Side-chain substitutions in a minibinder against a spider MADF domain

The surface that the binder covers runs along a helix of the target, a MADF domain-containing protein from Araneoidea, and takes in nearby loops and segments near both ends of the chain. It mixes charged, polar and hydrophobic side chains. The binder is a helical protein of 91 residues that meets this surface mainly with its second helix.

Target sequence: MINSETLIALVHSNPELWDVGNMNYPNKSRRLKAWVCIAEKLGVTVEAAKSRWTNLRDLFRRELKKTLRMVKETGDPNAHEPRWRHFKSMLYLKDQMAKYETANCLQYDESLYPQTILGEP

Starting binder sequence: SNKEEKREIVQKSLNQINFLEKNGSPNADMEQLISSLELFEDLLEIKGVKLSEEARKTADKLKEELLKSGRDYKPKEKIEEIKEFIKKALQ

Modelled complex:
């Protein structure tokens, strides 16, 4: 069983997995090494760690989008506070996801992550 | 409506399990099934929907059984059990 907060912190420590501006972001070998290390520390397979991360990331993206929309519509930076316990721990993704959403979905590489059925908004 | 939200949670969770059946190995990884139960729990939390104490204990029991399975793991039976749990948990 995966400790989700530990997974979130471990991904945060490996910017090649989430920071589009990181020079190793497109580096498949470095990303694989990062996932192997993360999976080993969690005591799970790489596939399991990636699968859980894909779900967490997709849920965070959806909750962030709702929060940003509510802030825009009301002018209140606190207009929407997600219930989800992992939202605050994942806020380090915020700026990159804002860039990713405006740039396009072409930067999303599904071949590096298990596919989620949640879909994209 | 609360009924619409429950239906959506159930459908999204079942979609992931159906995807695993279709695109996974014939003996779907028990860790992937645990991840699907965790997705279900995340969706409940996001929407503010609570499980009964009994349903919560059942979810924990299912995850524990998957972790302990080993060579007696029967993926089709376990997948069906988890799907039925998800369908019934919010009724």
């Amino acid at each position: 069983m995966i400790n989700s907060e530990t997974l979130i912190a471990l991904v945060h420590s490996n910017p090649e997995l989430w920071d589009v501006g990181n020079m190793n972001y497109p580096n498949k070998s470095r990303r694989l090494k990062a996932w192997v290390c993360i999976a080993e520390k969690l005591g799970v397979t790489v596939e399991a760690a990636k699968s859980r991360w894909t779900n967490l990331r997709d849920l965070f993206r959806r909750e962030l989008k709702k929060t940003l929309r509510m802030v825009k519509e009301t002018g209140d930076p606190n207009a929407h506070e997600p219930r989800w316990r992992h939202f605050k721990s994942m806020l380090y993704l915020k700026d990159q996801m804002a860039k990713y959403e405006t740039a396009n979905c072409l930067q999303y590489d599904e071949s590096l992550y298990p596919q989620t059925i949640l879909g994209e908004p | 409506s609360n009924k619409e939200e429950k239906r959506e949670i159930v459908q999204k969770s079942l979609n992931q399990i159906n995807f695993l059946e279709k695109n996974g190995s014939p003996n779907a990884d028990m860790e992937q099934l645990i991840s699907s139960l965790e997705l279900f729990e995340d969706l409940l939390e996001i929407k503010g929907v609570k499980l009964s104490e009994e349903a919560r204990k059942t979810a924990d029991k299912l995850k524990e059984e998957l972790l302990k399975s080993g060579r007696d793991y029967k993926p089709k039976e376990k997948i069906e059990e988890i799907k039925e749990f998800i369908k019934k948990a919010l009724q």

All structures and outcomes here come from computation, and no affinity has been measured. Each design makes one substitution in the baseline, the best binder so far, which is initially the starting sequence.

The first design, I46M, replaces a second-helix isoleucine that rests against the target's L59, E63 and W84. Should the binder carry it, its predicted affinity falls sharply. Methionine reaches the same residues, so the contacts do not explain the loss; the site may prefer a compact, branched side chain to a flexible one.

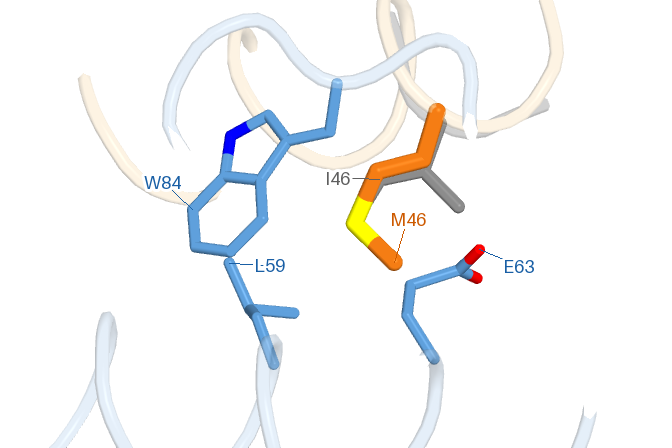
I46M beside the target's L59, E63 and W84, with the old side chain gray, the new one orange and target residues blue. The close-ups each come from a single predicted structure, whose polar contacts are dashed; the text follows the consensus of the predictions, so the two can differ.

K63M alters a third-helix lysine that lies against the target's M1. If tested, this design is expected to come out far behind the baseline. The binder adopts a different pose, with methionine on the target's I117. The lysine's charge may help to favor the original arrangement.

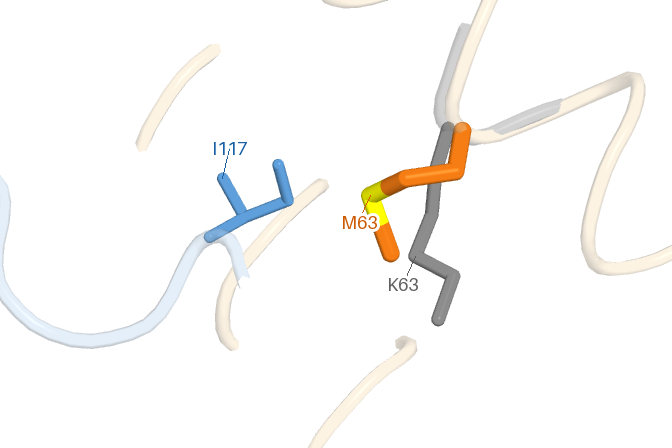
K63M and the target's I117, with the old binder laid onto the new pose.

In the first helix, F19L replaces a ring that contacts the target's I117. The prediction is essentially no change in binding. Leucine makes no steady contact with the target, which suggests that the ring contributes little.

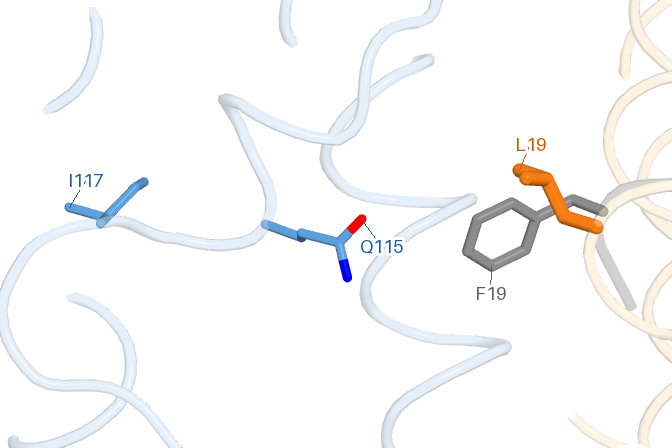
F19L with the target's Q115 and I117.

E38M replaces a second-helix glutamate that forms a salt bridge with the target's R52. Judged against the baseline, it confers greatly diminished predicted binding. The complex can no longer be modelled with confidence, probably because neutral methionine cannot pair with the arginine's positive charge.

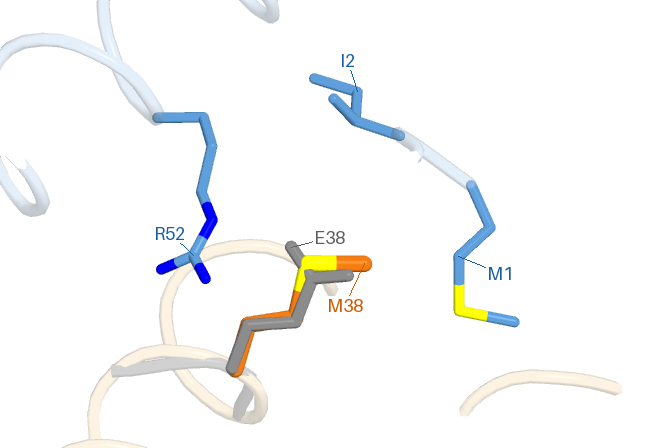
E38M laid onto the earlier design's pose, with the target's M1, I2 and R52.

One turn earlier, I34 sits against the target's M1. With I34L, predicted affinity holds about steady. Leucine keeps that contact, and the binder's E31 gains one with the target's V44. Either hydrophobic isomer apparently suits the pliable methionine.

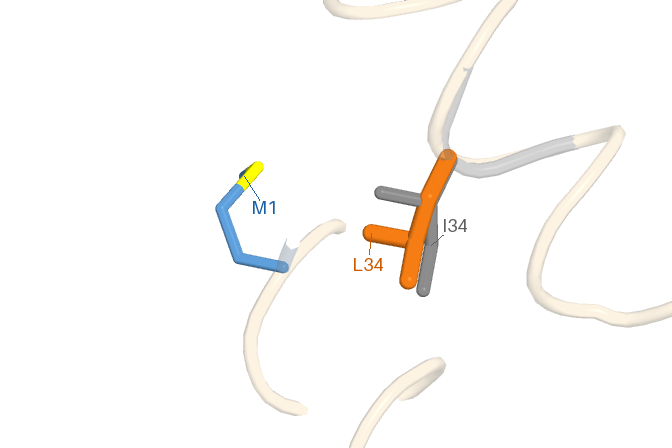
I34L with the target's M1.

D42N changes a central aspartate of the second helix, which forms a salt bridge with the target's R52, lies against L59 and W84, and hydrogen-bonds to W84. This design is expected to finish well behind the baseline. No reliable pose emerges. Because asparagine nearly preserves the shape, the negative charge is probably what matters, perhaps along with a carboxylate's ability to accept hydrogen bonds on both oxygens.

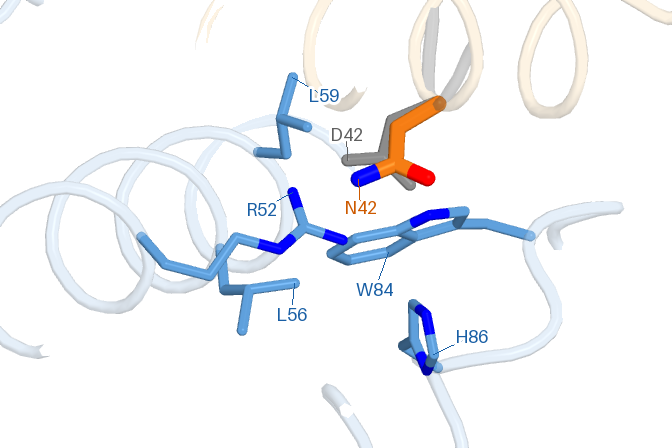
D42N laid onto the earlier design's pose, with the target's R52, L56, L59, W84 and H86.

D29Y lies near the start of the second helix, where the aspartate has no steady contact with the target. The prediction is a better binder, and Y29 is carried into the baseline. Tyrosine makes no steady contact either, and the binder's S35 loses its hydrogen bond to the target's N55, so the contacts leave the gain unexplained. Removing a negative charge in the neighborhood of the target's E47 might help.

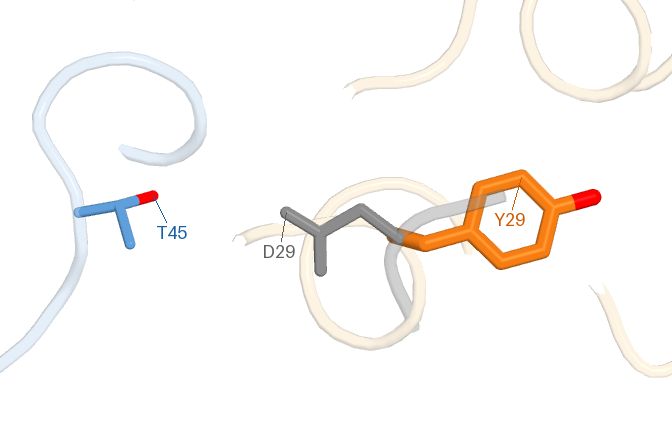
D29Y with the target's T45.

E45D shortens a second-helix glutamate that lies against the target's W84 and R85, forming a salt bridge with R85 and a hydrogen bond to its backbone. Relative to the new baseline, it confers diminished predicted binding. Aspartate retains all of these interactions, but may reach the loop with poorer geometry, and it is generally less favorable in a helix.

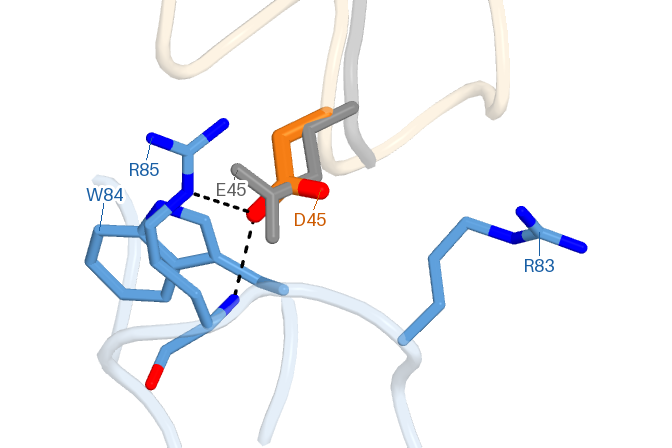
E45D with the target's R83, W84 and R85.

L43V, in the same helix, replaces a leucine that only grazes the target's L59. Should the binder carry it, its modelled affinity falls. The pose shifts and valine meets the target's Y113. The binder's A28 and S35 pick up contacts with the target's E47 and S51, while its Q16 loses a hydrogen bond to N55 and its I34 leaves M1. Leucine may serve chiefly to support the helix and its placement.

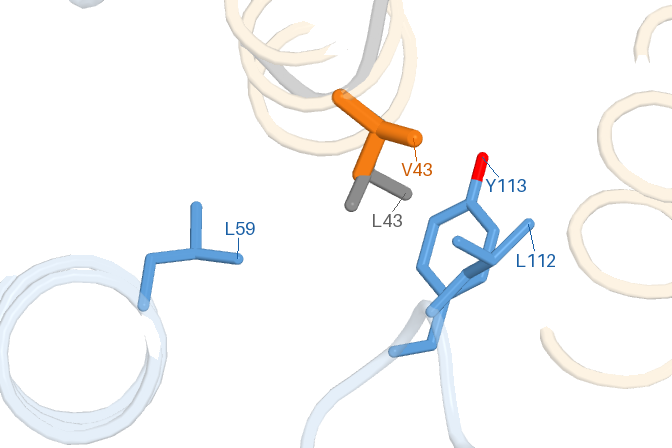
L43V with the target's L59, L112 and Y113.

K63L returns to the lysine lying on the target's M1. If tested, it is predicted to trail the baseline. Leucine still touches M1, and the binder's E31 and Q32 even gain hydrogen bonds to the target's T45 backbone and E47. These contacts do not explain the decline, although the positive charge is again absent.

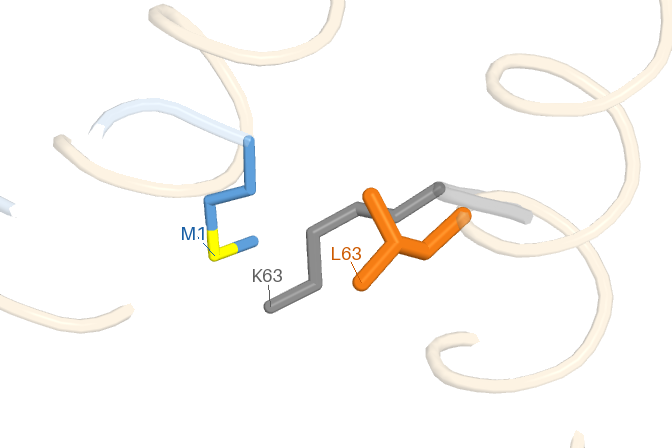
K63L with the target's M1.

F19M replaces the first-helix phenylalanine, which in this baseline rests on the target's Q115. The computed result is little or no change in binding. Like leucine, methionine finds no steady partner, reinforcing the inference that this position is peripheral.

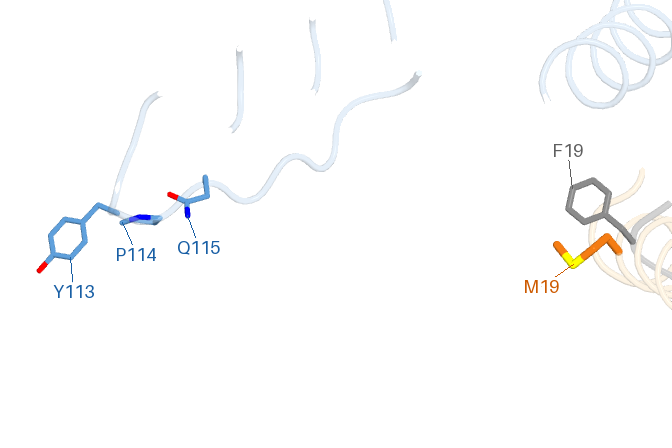
F19M with the target's Y113, P114 and Q115.

I46D puts an acid in place of the isoleucine that contacts the target's L59, E63 and W84 and whose backbone hydrogen-bonds to R83. Against the baseline, it confers much weaker predicted binding. The binder takes a different pose, with aspartate hydrogen-bonded to the target's S29 and touching the target's L32. The original site would probably bury the charge among hydrophobic groups and next to another acid.

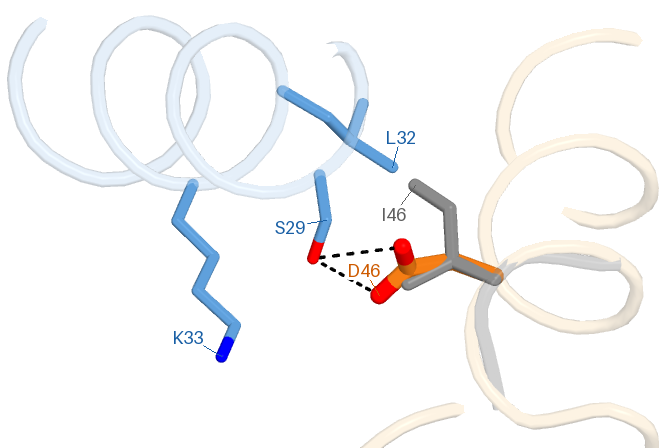
I46D and the target's S29, L32 and K33, with the old binder laid onto the new pose.

L39 lies in the middle of the second helix, against the target's N55 and L59. With L39I, predicted affinity drops steeply. Isoleucine keeps N55 but trades L59 for I117, and the binder's Q16 loses its hydrogen bond to N55. Branching closer to the backbone seems to spoil the fit, even at equal size.

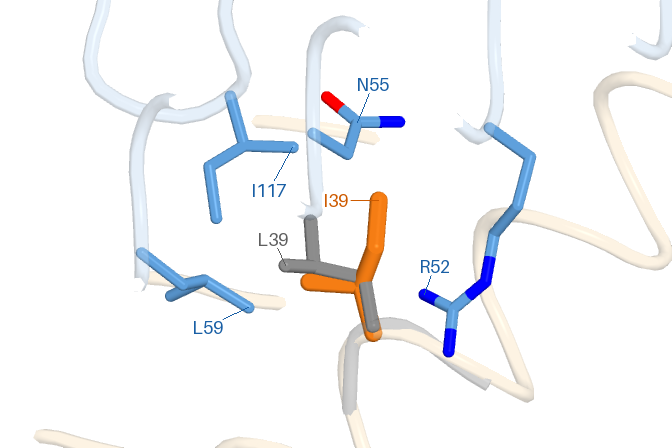
L39I with the target's R52, N55, L59 and I117.

Q32L replaces a glutamine early in the second helix that just brushes the target's S51. This design is expected to come out ahead of the baseline, and L32 is carried forward alongside Y29. Leucine settles against the target's E47, as does the binder's A28, while the binder's S25 hydrogen-bonds to E47 through both backbone and side chain. The binder's K63 largely leaves the target's M1. Leucine plausibly covers the glutamate's nonpolar stem and leaves its carboxylate free for the serine.

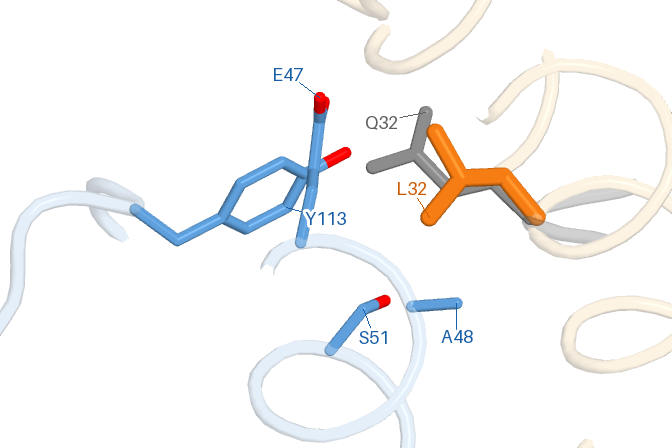
Q32L with the target's E47, A48, S51 and Y113.

G48K adds a side chain in the loop after the second helix, where glycine scarcely reaches the target's R83. The prediction is about the same binding. Lysine lies along R83, and any benefit of that contact may be offset by their like charges. The baseline keeps glycine.

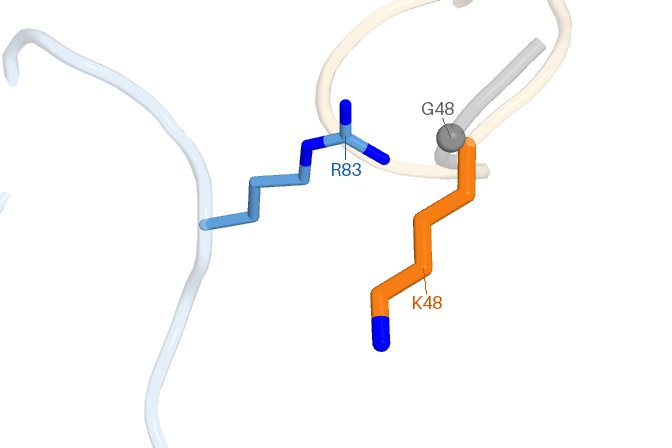
G48K with the target's R83.

E45L replaces the glutamate that rests on the target's W84 and engages both the side chain and backbone of R85. Compared with the baseline, it confers greatly reduced predicted binding. The pose becomes uncertain. Leucine can form neither the salt bridge nor the hydrogen bond; together with the milder loss for aspartate, this suggests that charge matters most and length refines the fit.

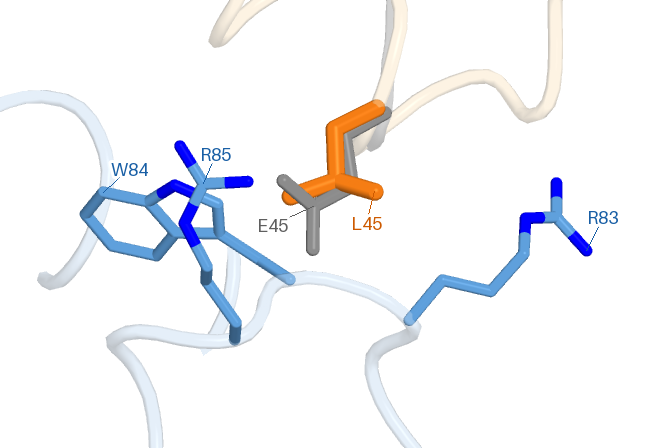
E45L laid onto the earlier design's pose, with the target's R83, W84 and R85.

L32E replaces the leucine now lying on the target's E47. Should the binder carry it, its predicted affinity falls markedly. Glutamate makes no steady contact, the binder's S25 loses its hydrogen bonds to E47, and its A28 leaves the target's T45, although its K63 regains M1. Repulsion between the acids is the likely cause, consistent with neutral glutamine being tolerated and leucine preferred.

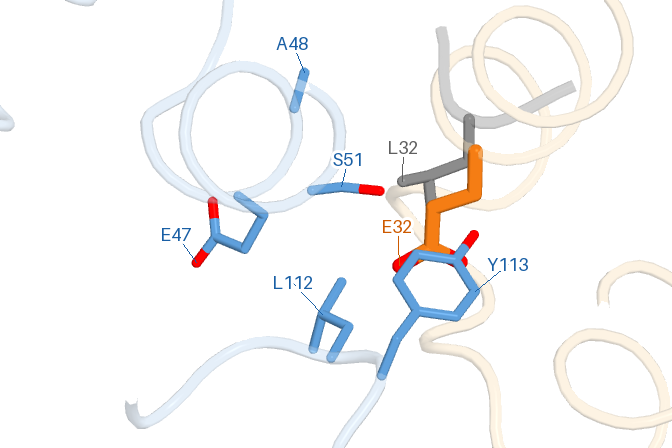
L32E with the target's E47, A48, S51, L112 and Y113.

K63A truncates the third-helix lysine, by now only lightly touching the target's M1. If tested, it is expected to land far behind the baseline. The pose shifts, alanine has no steady contact, and the binder's L67 loses its hold on M1. Every replacement tried here is uncharged and scores below lysine, so the charge may matter indirectly, perhaps by stabilizing the binder's own helices.

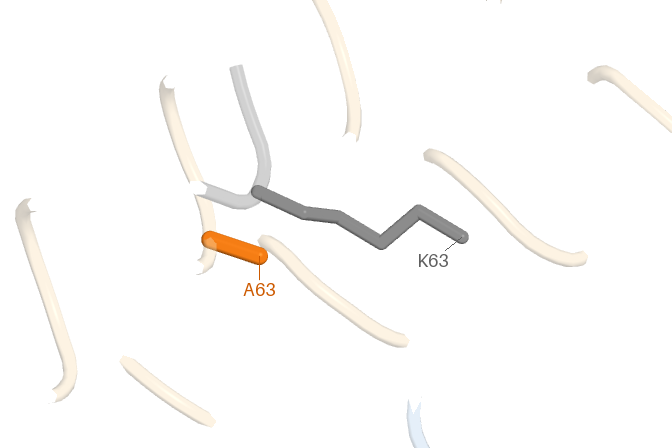
K63A, with the old binder laid onto the new pose and no target residue close enough to be drawn.

The best design overall combines D29Y and Q32L. It is predicted to bind far better than the starting binder, through a confidently modelled interface.

Final binder sequence: SNKEEKREIVQKSLNQINFLEKNGSPNAYMELLISSLELFEDLLEIKGVKLSEEARKTADKLKEELLKSGRDYKPKEKIEEIKEFIKKALQ

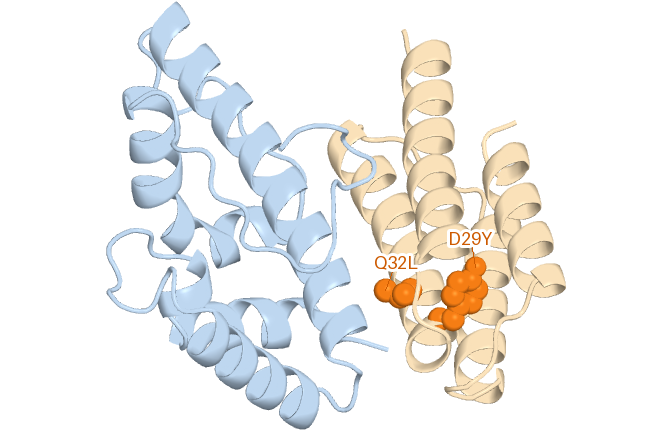
The final complex, with the target pale blue, the binder pale orange and the side chains that differ from the start as orange spheres.

For this target, the predictions favor a second helix that alternates acids with well-fitted hydrophobic side chains. The binder's E38 and D42 pair with the target's R52, and its E45 with R85, where glutamate is preferred to aspartate. The binder's L39 and I46 cover the hydrophobic patch around the target's L59 and W84, and even similar replacements fare badly. Leucine at binder position 32 suits the target's E47. Tyrosine at 29, leucine at 43 and lysine at 63 are also favored, for less evident reasons, while positions 19, 34 and 48 tolerate the changes tried. The predictions disfavor neutralizing the acids at 38, 42 and 45, introducing an acid at 32 or 46, and putting side chains that branch next to the backbone at 39 or 43.